# Side-chain preferences of a minibinder for a phosphopantetheine-binding protein

A histidine set among the hydrophobic side chains of a helix marked the binding site on the target, a phosphopantetheine-binding protein from Burkholderiaceae. A 94-residue minibinder faced this surface with three helices. All structures and outcomes were computed, and no statement about binding was tested by experiment.

Target sequence: MKAAIRTILSEVARLDVPVESLDDQADLYAAGLSSLATVHVMLAMENTLGIEIPDRLLTRQLFRSISSLAAAAEQIKQEQEAA

Starting binder sequence: SEMAEQLLEVIEKYFGGNKMYYFTAAIRFAYKMLDNDPDDPEARRFVLDLLLEVLSVAEELGADMDDVWDTIRREATSPAARAVLAEVEAEVNS

Predicted structure:
């Protein structure tokens, strides 16, 4: 999951630093993730990972790090498969 | 601009080239994030910045700005969303 998130970020997030230079816990907003870029990351995640992010998870904190995005994506994917 | 070209690619890929579907989705996303944390000043500032970026990019892409504004106003249904909308209007008219 984290490798997929890193690919998505490299394609759409327009960070100030290369994604490969970031630890999994690095603050993406500090790395240059803009407000509008969060929309693009959300869309790319849903399309690439085949998930639908529930409204309750759409928070600023969701986009804080590679780890937060990956954990949410895994949780959503497990919930969609269990339904 | 390079940003506008990238955004057109996003609009084409995810919305079939429909700019207003993209802007509507972005505006709804902003208000959903705000409604999850309505009293958090950082969330309010983030959503304010997002809506200002939507307006700037919509104008650059030649969208119908009356439709964009109608959407921003219509989707602001909570007290927090209305407060942020007032800040957006003040920023644009300053």
């Amino acid at each position: 999951m984290k490798a997929a998130i890193r690919t998505i970020l490299s394609e759409v997030a327009r960070l100030d630093v290369p994604v490969e230079s970031l630890d999994d816990q690095a603050d993406l907003y500090a790395a240059g993730l803009s407000s509008l870029a969060t929309v693009h990351v959300m869309l790319a995640m849903e399309n690439t990972l085949g998930i639908e992010i529930p409204d309750r998870l759409l928070t600023r904190q969701l986009f804080r790090s590679i780890s937060s995005l990956a954990a949410a994506a895994e949780q959503i994917k497990q919930e969609q498969e269990a339904a | 601009s390079e940003m506008a070209e990238q955004l057109l690619e996003v609009i084409e890929k995810y919305f079939g080239g429909n700019k207003m579907y993209y802007f509507t989705a972005a505006i709804r996303f902003a208000y959903k994030m705000l409604d999850n944390d309505p009293d958090d000043p950082e969330a309010r500032r983030f959503v304010l910045d997002l809506l200002l970026e939507v307006l700037s990019v919509a104008e650059e892409l030649g969208a119908d700005m009356d439709d964009v504004w109608d959407t921003i106003r219509r989707e602001a249904t909570s007290p927090a969303a209305r407060a942020v909308l007032a800040e957006v209007e003040a920023e644009v008219n300053s």

The histidine, target H40, lay alongside L36, V39 and L43, while a neighbouring stretch of the target, from D55 to R60, mixed charged and nonpolar groups. Each trial mutated the reference, meaning the best binder up to that point, and was compared with it. Mutations were carried forward only where stated.

## Helices 2 and 3 across the target face

Trial 1 combined F29Y and N36D in helix 2. Binder F29 had nestled among target T38, V39, M42, L58 and F63, and binder N36 had hydrogen-bonded to the backbone of target D55 and L58. The pair ranked lower. The tyrosine kept the packing and added a hydrogen bond to target T38, but the aspartate lost the backbone bonds. A carboxylate cannot donate hydrogen bonds as an amide does, which may explain the result, although burying the tyrosine hydroxyl could also have been costly.

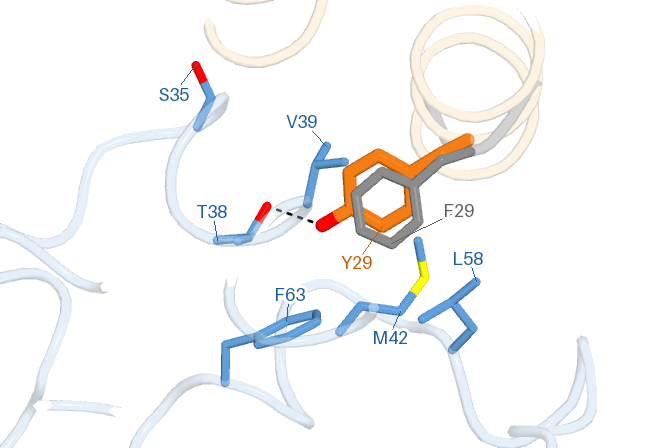
F29Y with target T38, V39, M42, L58 and F63, showing the old side chain in gray, the new one in orange and target residues in blue. In every panel, a dashed line is a polar contact in that particular model; a bond that most other predictions lack is treated as absent in the text.

Trial 2 made F46D in helix 3, replacing a ring that lay against target Y29, S35, T38 and R60. Predicted binding was about the same. The aspartate gave up that packing, kept a backbone hydrogen bond to target S35 and formed a salt bridge with target R60, which perhaps compensated.

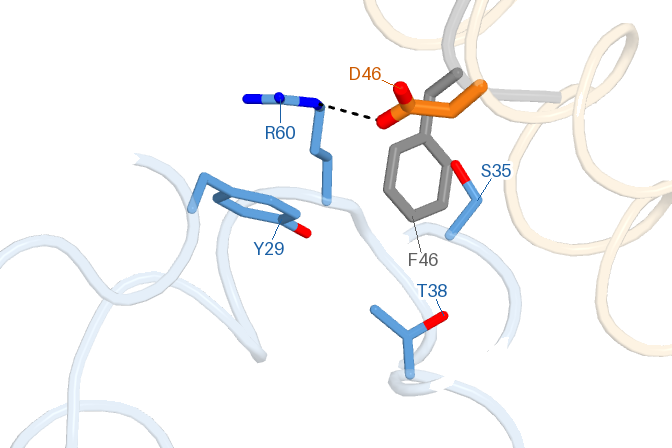
F46D with target Y29, S35, T38 and R60.

In trial 3, K32R altered a helix 2 lysine that paired with target D55 and rested on L58. The ranking hardly moved. Arginine lost the contact with target L58 but preserved the salt bridge, suggesting that either positive side chain could serve.

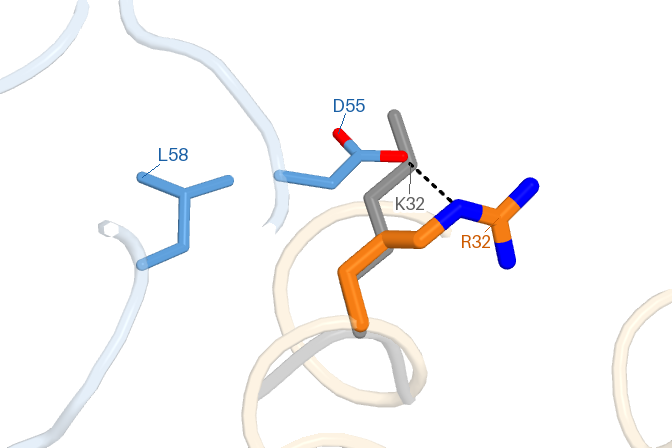
K32R beside target D55 and L58.

Trial 4 tested V54A, shortening a helix 3 residue that only grazed target L36. The variant came out level with the reference. Alanine made similarly marginal contact, so the valine had probably contributed little to the interface.

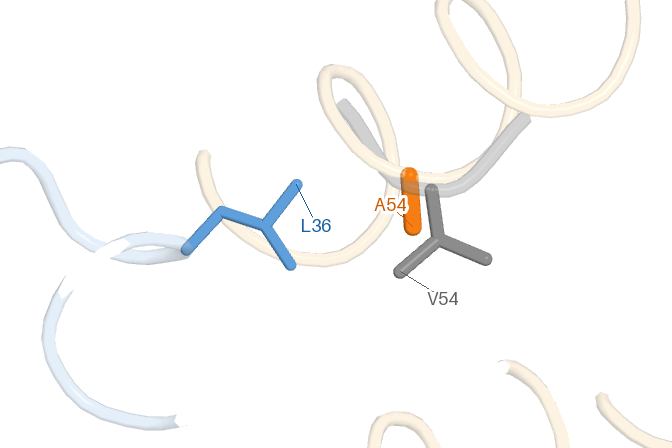
V54A near target L36.

Trial 5 introduced M33V in helix 2, where methionine had stretched across target L58, T59 and R60. The modelled interface improved, and this variant became the reference. Valine retained the contacts with target L58 and T59 without reaching R60, and binder E42 gained a salt bridge to target R64. A compact side chain may have covered the same patch with less flexibility to lose on binding.

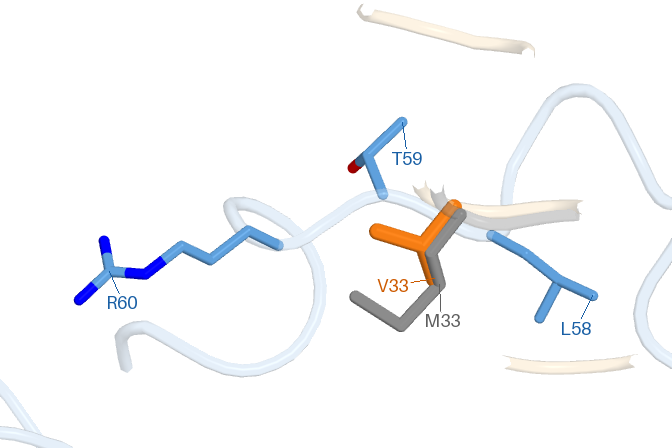
M33V with target L58, T59 and R60.

## Around target H40 and the binder's N terminus

Trial 6 examined Y22M in helix 2, removing a tyrosine that both leaned on target H40 and hydrogen-bonded to it. Predicted affinity was essentially unchanged. Methionine merely brushed target L36 and V39, binder A26 lost its contact with target V39, and binder V33 gained one with target R60. The tyrosine's interactions thus appeared dispensable, despite looking well matched to the histidine.

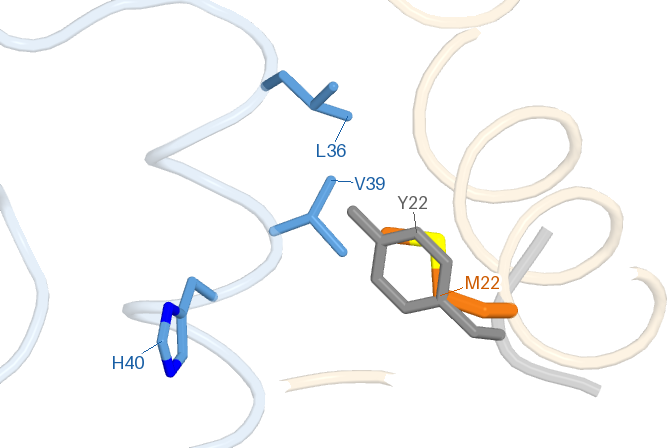
Y22M with target L36, V39 and H40.

Trial 7 paired Y22Q with A26R, changing the same partner of target H40 together with an alanine, one turn along, that sat against target V39. The variant ranked far lower. Its position on the target could not be modelled reliably, leaving no new contacts to interpret. Since the tyrosine had proved replaceable, a long, charged arginine crowding a hydrophobic surface seemed the likelier cause, but a penalty from glutamine was not excluded.

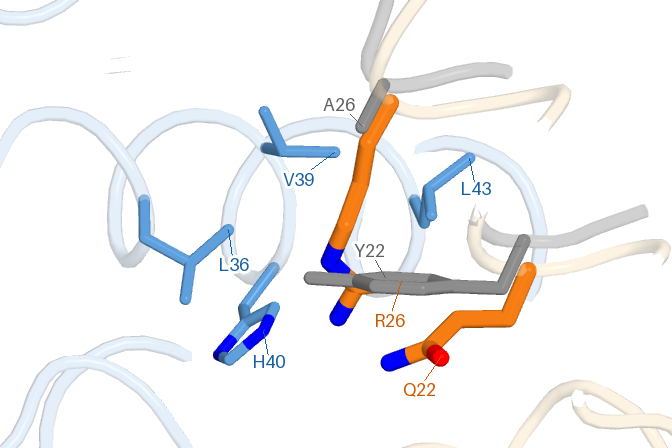
Y22Q and A26R with target L36, V39, H40 and L43.

In trial 8, M3Q replaced a helix 1 methionine at the fringe of target S34 and H40. The prediction favored neither version. Glutamine found no lasting partner on the target, and the salt bridge from binder E42 to target R64 disappeared, implying that neither that bridge nor the methionine mattered much.

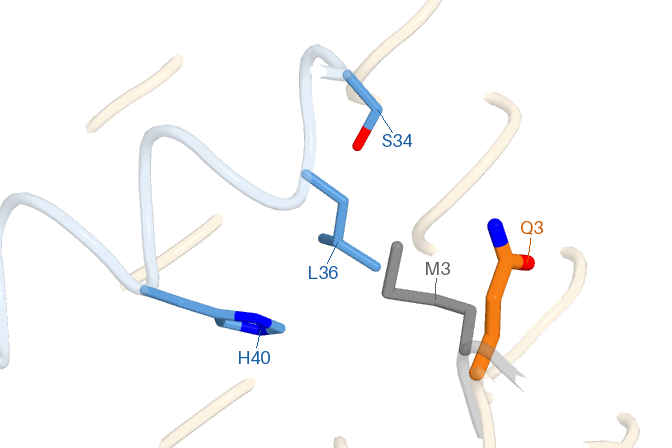
M3Q near target S34, L36 and H40.

Trial 9 made E2S at the start of helix 1, where the glutamate had no persistent contact with the target. Predicted binding was stronger, and the mutation was carried forward. Serine did not engage the target either, so the contacts offered no explanation.

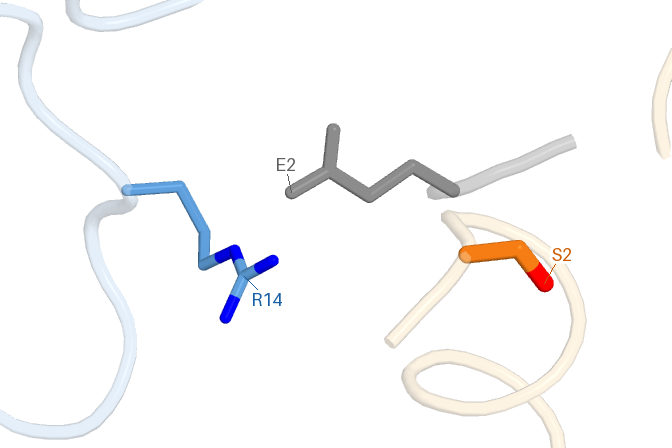
E2S shown with target R14.

Trial 10 joined L7A in helix 1 with A43T in helix 3. The leucine had skimmed target L36 and H40, and the alanine had just reached target R60. This variant came out ahead in the prediction, and both mutations entered the reference. The new side chains remained peripheral, but binder M3 settled against target L36, and binder E53 gained hydrogen bonds to target S34 and the backbone of S35. Binder N36 lost contact with target T59. The helices may have seated a little differently, although this trial could not assign the gain to either mutation.

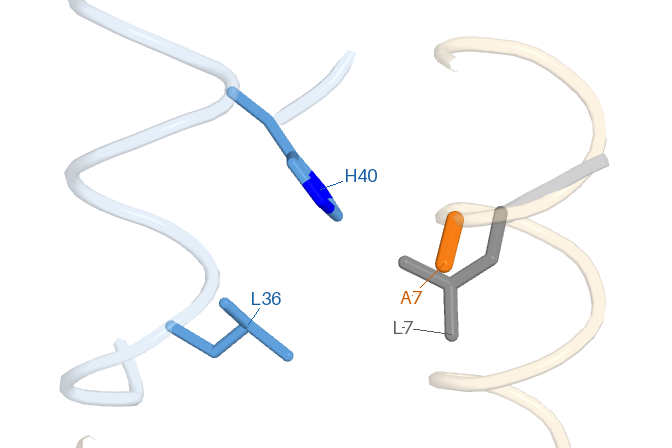
L7A near target L36 and H40.

## The target's serine pair and R14 loop

Trial 11 tested E53N in helix 3. The glutamate had touched target L36 and hydrogen-bonded to target S34 and the backbone of S35 and L36. The modelled interface held steady. Asparagine bonded only to target S35, and binder V57 lost contact with target L36. Although a carboxylate suits the free backbone amides at the start of a helix, new bonds from binder D49 and the L50 backbone to target S35 may have offset its removal.

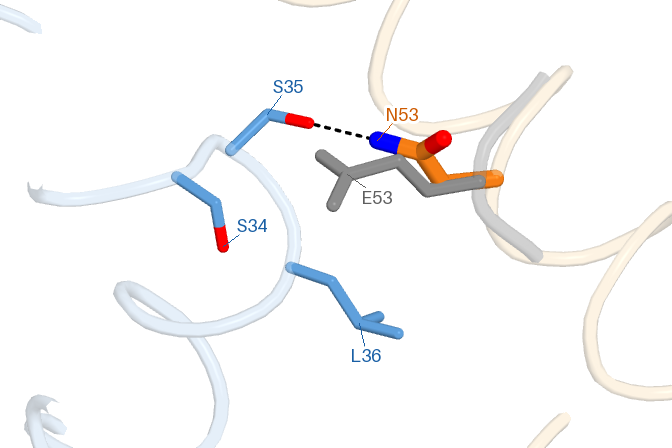
E53N with target S34, S35 and L36.

Trial 12 combined Q6R, at a helix 1 glutamine resting on target R14, with T43A, reverting a threonine that lightly touched target R60. Predicted affinity stayed about level. The arginine still lay against target R14, now bringing like charges together, while the alanine had no stable target contact and binder N36 regained target T59. Unless opposing effects cancelled, neither mutation counted for much.

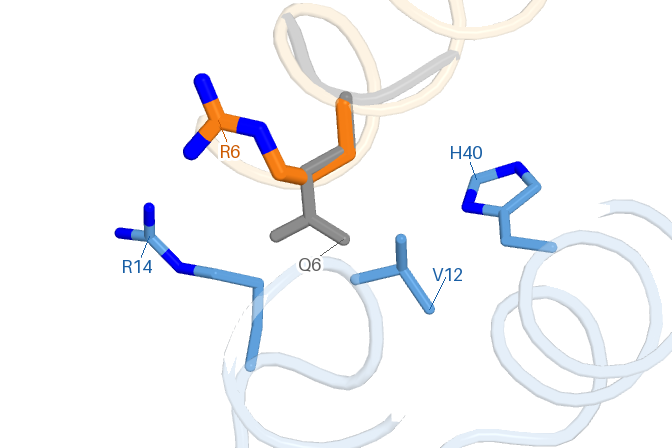
Q6R with target V12, R14 and H40.

In trial 13, Y22W enlarged the ring beside target H40, and L50D replaced a helix 3 leucine that covered target S35 and L36. Predicted binding was weaker. Tryptophan kept a hydrogen bond to target H40 and reached L36, whereas the aspartate traded packing against target L36 for a bond to its backbone. That bond may not have repaid the cost of stripping water from a charge, though the bulkier ring could have shared the blame.

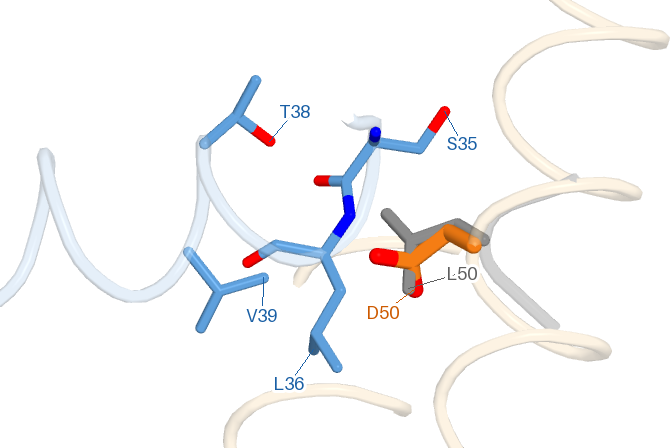
L50D with target S35, L36, T38 and V39.

Trial 14 applied Q6R alone to the glutamine beside target R14. It ranked alongside the reference. Arginine again maintained the contact despite the nearby positive charge, perhaps because water screened this edge. Comparison with trial 12 suggested that binder T43 added little, pointing indirectly to L7A as the more useful mutation of trial 10.

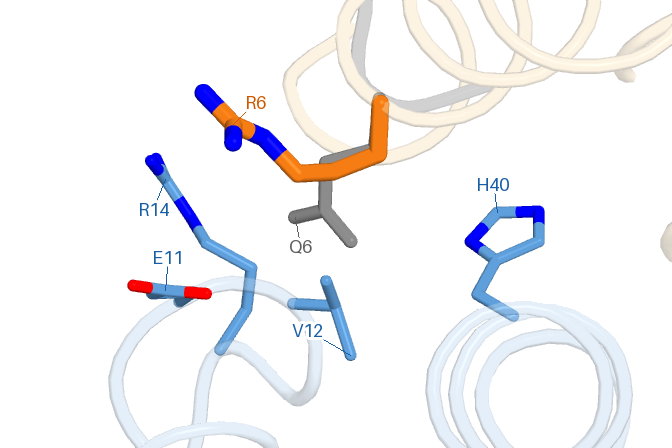
Q6R with target E11, V12, R14 and H40.

## The charged rims and the hydrophobic pocket

Trial 15 coupled K32R with E42Y. The lysine had contacted target D55 and L58, and the helix 3 glutamate had formed a salt bridge with target R60. There was no appreciable change in predicted binding. Arginine again paired with target D55, and tyrosine lay against target R60 without a salt bridge. An aromatic ring can interact favorably with arginine, which may have made up for the missing charge.

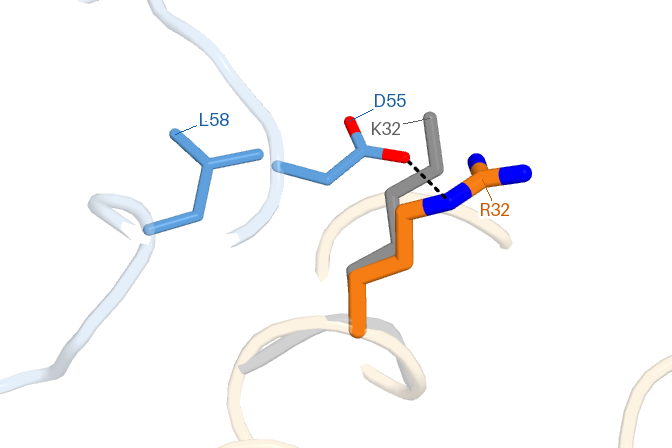
K32R with target D55 and L58.

Trial 16 made F29I, replacing the helix 2 ring enclosed by target T38, V39, M42, L58 and F63. The two designs ranked about equally. Isoleucine reached only target V39 and M42, while binder Q6 gained contacts with target V12 and H40 and a hydrogen bond to R14. A smaller hydrophobic group apparently sufficed, possibly helped by that adjustment in helix 1.

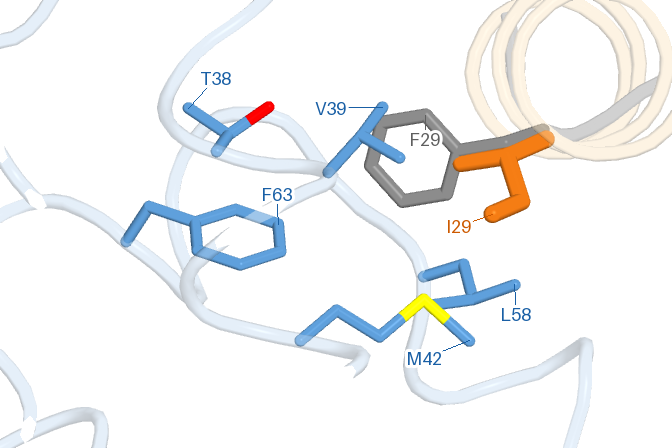
F29I among target T38, V39, M42, L58 and F63.

Trial 17 introduced Q6H at the glutamine lying against target R14. The modelled interface neither improved nor deteriorated noticeably. Histidine preserved the packing and added a hydrogen bond to target R14, which was probably worth little where water could compete for it.

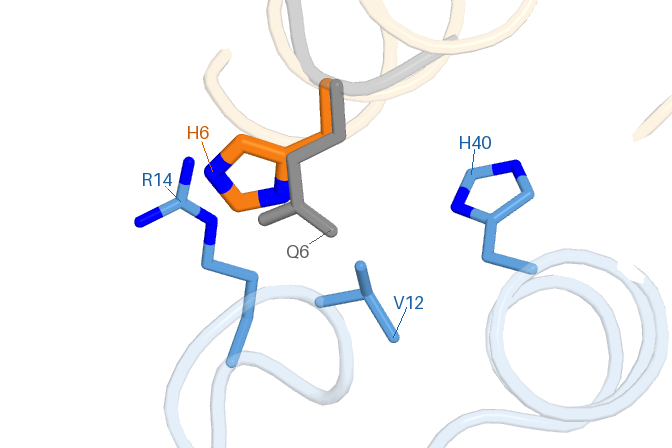
Q6H with target V12, R14 and H40.

## The interface as a whole

The best design was that of trial 10, carrying E2S, L7A, M33V and A43T. It ranked far higher than the start, and its interface was predicted with confidence.

Final binder sequence: SSMAEQALEVIEKYFGGNKMYYFTAAIRFAYKVLDNDPDDPETRRFVLDLLLEVLSVAEELGADMDDVWDTIRREATSPAARAVLAEVEAEVNS

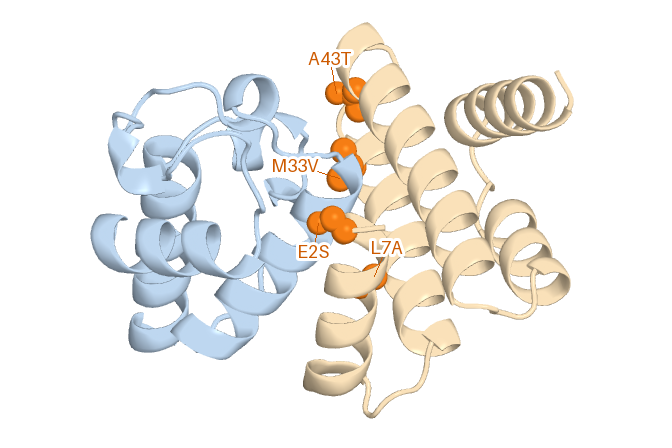
The final complex, with the target in pale blue, the binder in pale orange and side chains that differ from the start as orange spheres.

The predictions favored a hydrophobic centre with a polar border. Binder A26, F29, V33 and L50 covered target L36, V39, M42 and L58, flanked by binder V10, Y14 and F15, which met target H40 and L43 but were never varied. On the binder, position 29 accepted phenylalanine or isoleucine, and position 33 preferred valine to methionine. Serine at position 2 and probably alanine at position 7 also helped, without adding direct contacts of their own.

The border was more permissive. Lysine or arginine at binder position 32 served target D55, and the amide of binder N36 matched the adjacent target backbone. Binder positions 6, 22, 42, 46 and 53 each tolerated a change of chemistry without predicted gain.

The combinations to avoid were Y22Q with A26R above all, then F29Y with N36D and Y22W with L50D. Although their members were never separated, the predictions were most consistent with keeping binder position 26 small, position 50 hydrophobic and position 36 able to donate hydrogen bonds, with no new charge placed against the target's nonpolar face or backbone carbonyls.